# Side-chain replacements in a minibinder against a Tox-URI2 domain-containing protein

The surface that the binder covered on the Tox-URI2 domain-containing protein spanned strands, loops and neighbouring helices. It was rich in lysine and arginine, interspersed with tyrosines and a few acidic residues. All structures and outcomes described here were computed, and none was measured in an experiment.

Target sequence: MLRQRSKIRVSLDDKPAEGYSLRDSETGEVQKYGETTRGERRFGTQKRYSKKYMKENKVDYQKEATGTKKEMHEWQHQKIREYKKVNGRRPPKNKNDY

Starting binder sequence: QLGPSMNRVADEALDMLFDKAERKGGVSEETLDNAMSAIHNAEDSTPFTPETEKEFMEFVQKIVDAIQ

Backbone model:
Amino acid sequence: MLRQRSKIRVSLDDKPAEGYSLRDSETGEVQKYGETTRGERRFGTQKRYSKKYMKENKVDYQKEATGTKKEMHEWQHQKIREYKKVNGRRPPKNKNDY
Amino acid sequence: QLGPSMNRVADEALDMLFDKAERKGGVSEETLDNAMSAIHNAEDSTPFTPETEKEFMEFVQKIVDAIQ
Repeated sequence: MLRQRSKIRVSLDDKPAEGYSLRDSETGEVQKYGETTRGERRFGTQKRYSKKYMKENKVDYQKEATGTKKEMHEWQHQKIREYKKVNGRRPPKNKNDY
Repeated sequence: QLGPSMNRVADEALDMLFDKAERKGGVSEETLDNAMSAIHNAEDSTPFTPETEKEFMEFVQKIVDAIQ
């Protein structure tokens, strides 16, 4: 993979994206906030997570927002901060605040 | 200002996988599902540091290179 592809990815911040949560299939509790260009808006069904992964981890995908990839990354950050304020920790599957 | 995101790194890793699958052609749904699941499981188990991000992307590259 060429280093120049990281600069192309910065320009991709203007591409359409969506913000989502992964939620526990039984309780509905948020396990993760994320953003993706492979969401329901683009494909009719999300292509960010495999069916195998979601079944094994007992999570459901829920679309929550739309915008550019940059806007959805900001949305993801704000959702994680809000979750931390209420719960005292990040969602279980978010590795940092971003 | 936004910092680095493991979610974004993993989302971009899927772009690498799907780009390879499209160029190669004939990649089964099962093969893609298994490759995606391996990437997602690595995403979940990886602490997010510059060193571990590099290791994660090296793992992704091996999966992508192995696509038949």

The 68-residue binder met this surface with its N-terminal loop, its first two helices and the loop after helix 2. Each round modified the running best and was compared with it.

## Round 1: Q1L/F18M

Q1L/F18M lowered predicted affinity and was dropped. Binder position 1 only grazed the target with either side chain. In helix 1, Phe18 had rested against target Arg38, which methionine scarcely reached. A flat ring may suit arginine better than a flexible chain does, although neither replacement was tested alone.

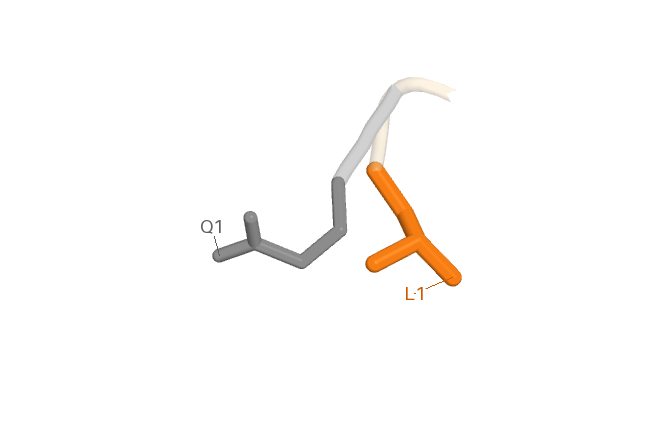
Q1L, with the old side chain in gray and the new in orange; target residues, blue in other close-ups, are too distant to appear. Only one of the repeated predictions is pictured each time, with dashes for its possible hydrogen bonds; only those that persist from model to model count as bonds in the text.

## Round 2: F48N

F48N scored far below the running best. Binder Phe48, in the loop after helix 2, had only brushed target Lys95 and Asn96, and asparagine still brushed Asn96. Elsewhere, binder Arg8 lost its salt bridge to target Glu35, amid other losses and gains. The light direct contacts do not explain so large a drop; the ring may have supported the binder's own fold.

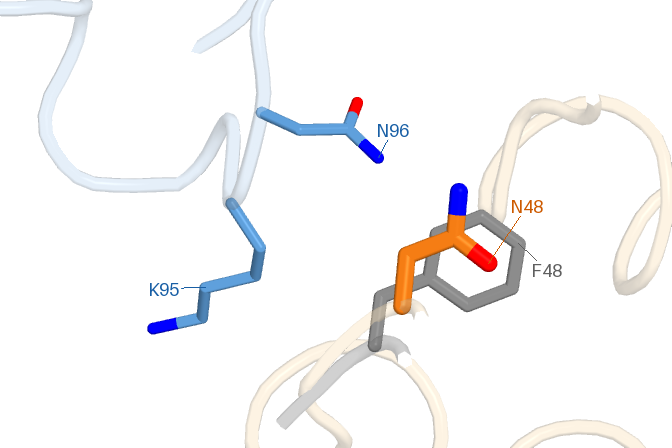
F48N beside target Lys95 and Asn96.

## Round 3: D44W

Predicted affinity was lower with D44W. In binder helix 2, Asp44 had formed a salt bridge with target Lys93 and hydrogen bonds to Tyr53 and, through its backbone, Lys95. Tryptophan kept no stable contact, suggesting that a bulky neutral ring fits this polar site poorly.

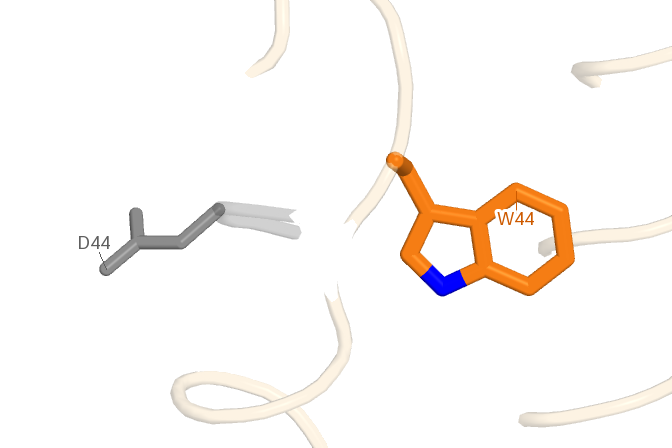
D44W, with the old binder laid onto the new pose and no target residue near enough to draw.

## Round 4: M6F

M6F scored below the running best. Both side chains, early in binder helix 1, lay against target Lys95. However, binder Asn7 stopped packing against target Lys32, and binder Arg8 lost its salt bridge to target Glu35. The rigid ring may have displaced its neighbours.

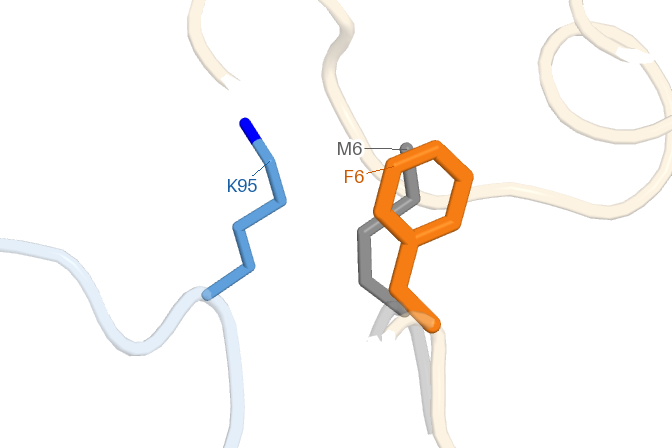
M6F next to target Lys95.

## Round 5: D44T

D44T gave a lower predicted affinity. Threonine preserved the hydrogen bond and packing with target Tyr53, but could only lean on Lys93 where aspartate had paired with its charge. Together with round 3, this suggested a preference for a small acidic residue here.

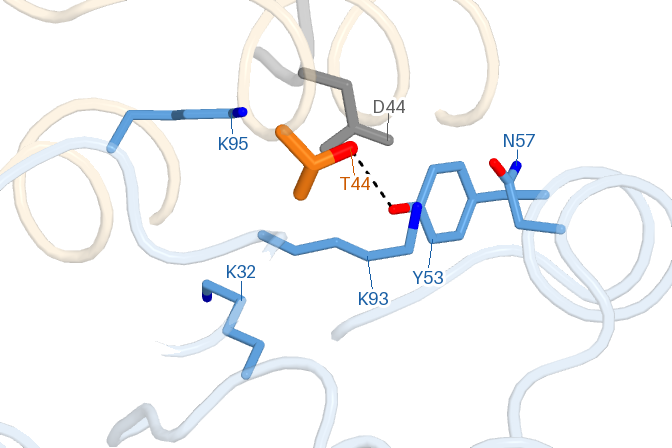
D44T among target Lys32, Tyr53, Asn57, Lys93 and Lys95.

## Round 6: R8K/E43D

R8K/E43D scored below the starting design, which remained the running best. In helix 1, binder Arg8 had formed salt bridges with target Asp13 and Glu35, whereas lysine made only glancing contact. In helix 2, shortening binder Glu43 exchanged salt bridges with target Lys32 and Arg48 for pairing with Lys95. Both replacements conserved charge, so reach or shape probably mattered, but their effects could not be separated.

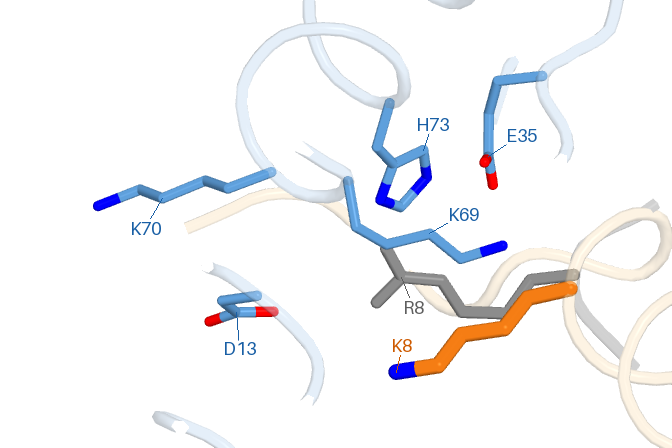
R8K with target Asp13, Glu35, Lys69, Lys70 and His73.

## Round 7: N7D

N7D raised predicted affinity and was carried forward. In helix 1, binder Asn7 had hydrogen-bonded to target Tyr20, Lys32, Arg48 and the backbone of Glu35. Aspartate kept these partners, now forming salt bridges with Lys32 and Arg48, and added a hydrogen bond to Gln76. Placing a negative charge between basic residues, with little change in shape, probably explained the gain.

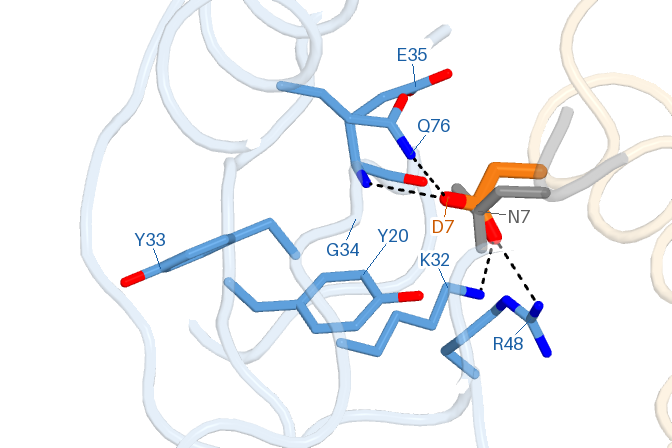
N7D surrounded by target residues including Tyr20, Lys32, Glu35, Arg48 and Gln76.

## Round 8: L14Y

With L14Y, predicted affinity was far lower. Tyrosine in binder helix 1 sat against target Arg38 and Arg48, as leucine had, so its own contacts did not explain the result. Binder Asp33 lost its hold on target Lys51, and binder Met6 on target Lys95, hinting that the larger ring shifted the binder.

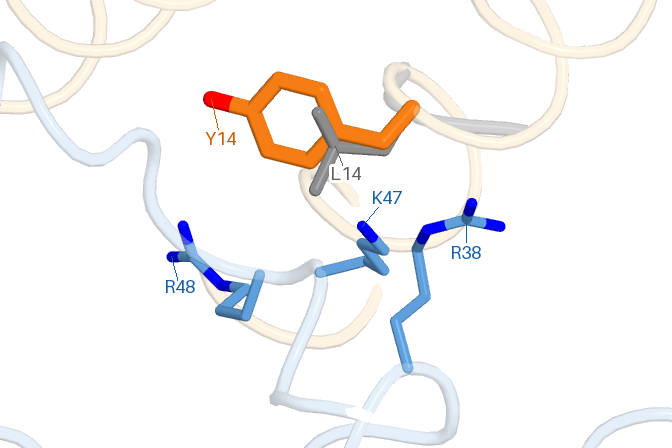
L14Y near target Arg38, Lys47 and Arg48.

## Round 9: S5L

S5L scored about level with the running best and was not kept. Ser5, in the binder's N-terminal loop, had touched target His73, while leucine found no lasting partner. The loop shed other contacts too, but salt bridges appeared from binder Asp15 to target Arg42 and from binder Glu29 to target Lys51, possibly offsetting the losses.

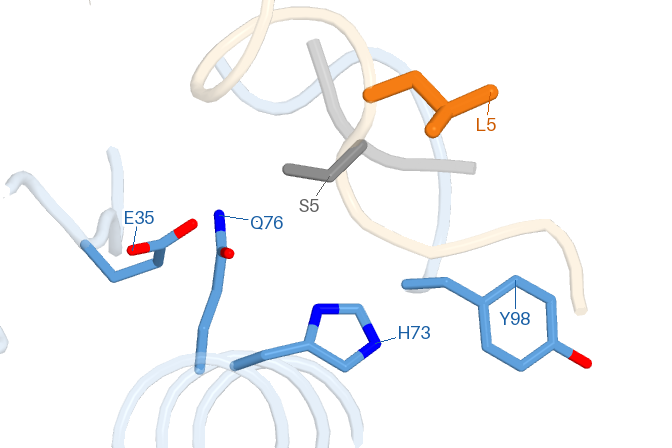
S5L with target Glu35, His73, Gln76 and Tyr98.

## Round 10: S45K/P47Y

S45K/P47Y scored above the running best, and both replacements were retained. Binder position 45, ending helix 2, only skimmed target Lys95 before and after. In the following loop, Tyr47 packed against that lysine, where proline had made no steady contact. An aromatic face suits lysine's long side chain, making this a plausible source of the gain, though tyrosine was never tested alone.

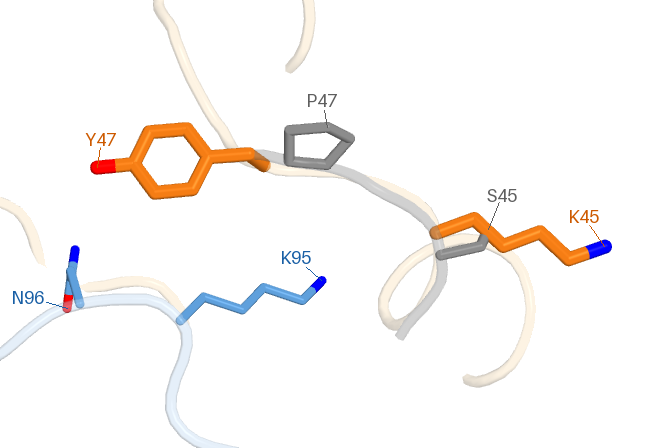
P47Y and S45K beside target Lys95 and Asn96.

## Round 11: H40N

Predicted affinity was higher with H40N, which joined the running best. In helix 2, binder His40 had hydrogen-bonded to the backbone of target Arg48 and packed against Tyr49, Ser50 and Tyr53. Asparagine kept the bond and the tyrosine contacts, and also bonded to the Ser50 backbone. Its compact amide appeared to match this exposed main chain better.

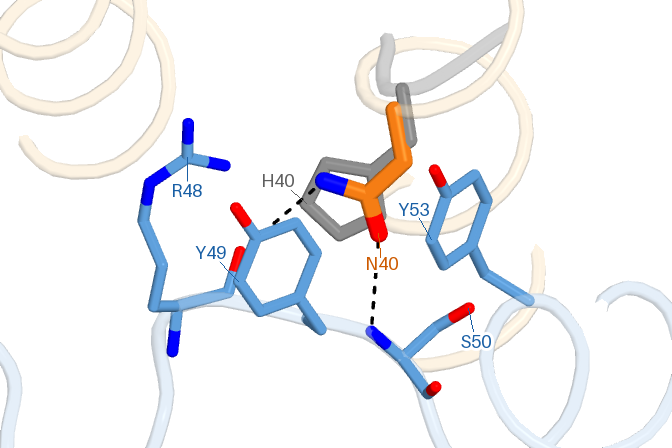
H40N against target Arg48, Tyr49, Ser50 and Tyr53.

## Round 12: E12D

E12D left predicted affinity essentially unchanged and was set aside. Neither acid at this position in binder helix 1 held a steady target contact, so shortening the side chain presumably had little to disturb.

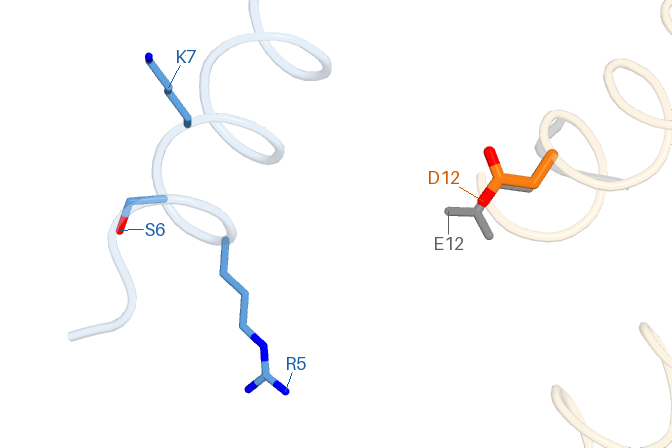
E12D with target Arg5, Ser6 and Lys7.

## Round 13: G3L/E53K

G3L/E53K scored on a par with the running best and was not adopted. Binder Leu3, in the N-terminal loop, packed against target Tyr98 and bonded through its backbone to His73, both of which glycine had merely grazed. Binder position 53, in helix 3, stayed out of the interface. Either the added contacts were worth little or the charge reversal offset them.

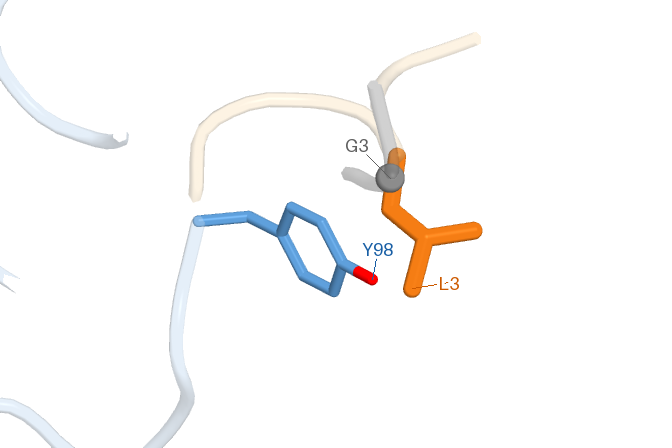
G3L next to target Tyr98.

## Round 14: D33F/Y47L

D33F/Y47L lowered predicted affinity. In helix 2, binder Asp33 had hydrogen-bonded to the backbone of target Lys51 and Lys52, at the start of a helix, where a carboxylate is generally well suited. Phenylalanine cannot form those bonds and only brushed target Ser50. Binder Leu47 also lost tyrosine's packing against target Lys95, so either replacement could have been responsible.

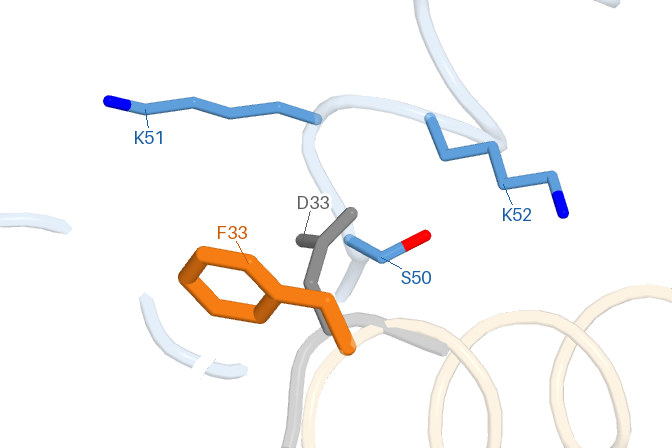
D33F near target Ser50, Lys51 and Lys52.

## Round 15: L14I/E43D

Predicted affinity held about steady with L14I/E43D, and the running best stood. Binder Ile14 kept contact with target Arg38 but not Arg48. Binder Asp43 still paired with target Arg48 and traded Lys32 for Lys95, while binder Asp44 regained a salt bridge to target Lys93. The cluster of basic residues seemed to offer the shorter acid alternative partners.

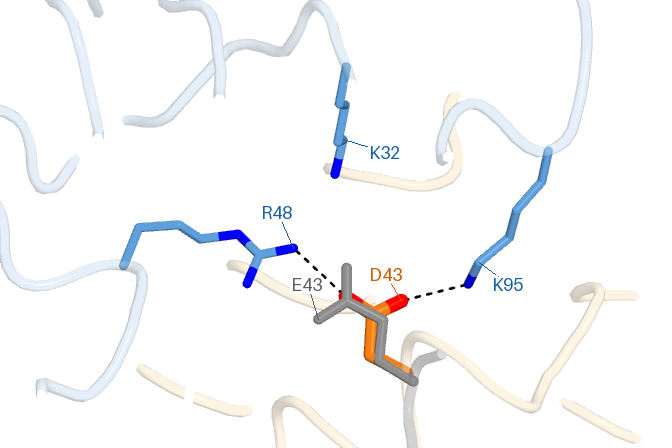
E43D among target Lys32, Arg48 and Lys95.

## Round 16: A10P/T46H

A10P/T46H scored far below the running best. Binder Ala10 had lightly touched target Arg48, and the backbone of binder Thr46, in the loop after helix 2, had bonded to target Lys95. The variant could not be placed reliably, leaving its contacts unknown. Proline may have disrupted helix 1, but an effect of histidine could not be excluded.

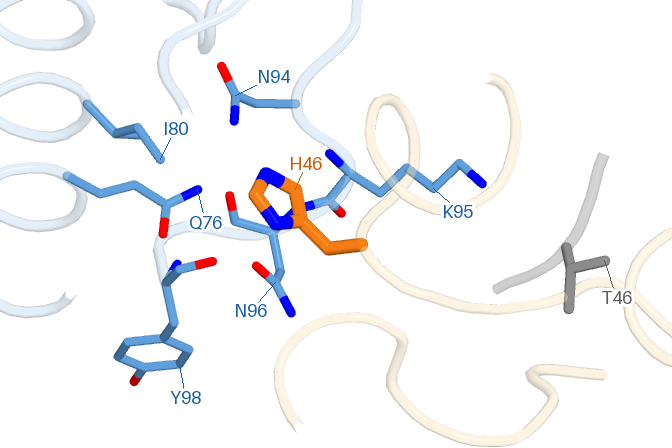
T46H, with the variant laid onto the earlier design's pose, near target Gln76, Ile80, Asn94, Lys95, Asn96 and Tyr98.

## The final design

The best design overall carried N7D/H40N/S45K/P47Y. It scored far above the starting design, and its interface was predicted with confidence.

Final binder sequence: QLGPSMDRVADEALDMLFDKAERKGGVSEETLDNAMSAINNAEDKTYFTPETEKEFMEFVQKIVDAIQ

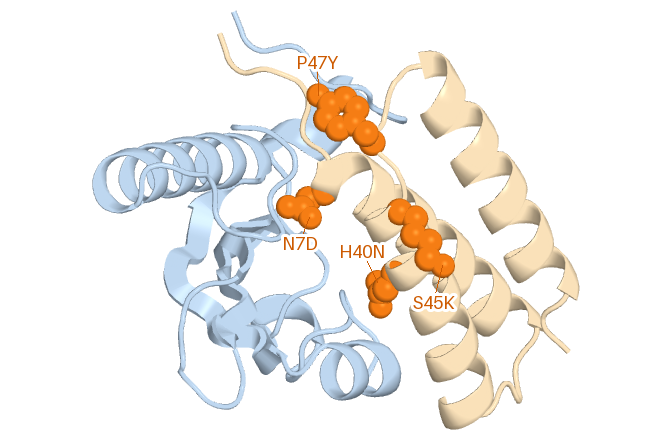
The whole final complex, with the target in pale blue, the binder in pale orange and side chains that differ from the start as orange spheres.

## What the target wants from a binder

The predictions favored acidic side chains facing the target's basic residues. Binder Asp7 and Glu43 paired with target Lys32 and Arg48, with the clearest evidence at position 7. Binder Asp11 paired with target Lys69, and binder Asp15 with target Arg38 and Arg42, although neither was varied.

Along helix 2, the predictions favored compact polar residues: binder Asn40 and probably Asp33 for the target backbone from Arg48 to Lys52, and binder Asp44 for target Tyr53. Packing came from binder Leu14 and Phe18 against target Arg38, and binder Tyr47 against target Lys95. Position 14 appeared to suit a medium-sized aliphatic side chain, while support for rings at 18 and 47 came only from paired replacements.

The predictions disfavored aromatic replacements at binder positions 6, 14 and 44, removal of the acid at 44, and exchange of Phe48 for a small polar residue. Proline within helix 1 is probably also best avoided. Changes at positions 3, 5 and 12 brought no evident benefit, whereas closer matching of charge and hydrogen bonding at established contacts raised predicted affinity.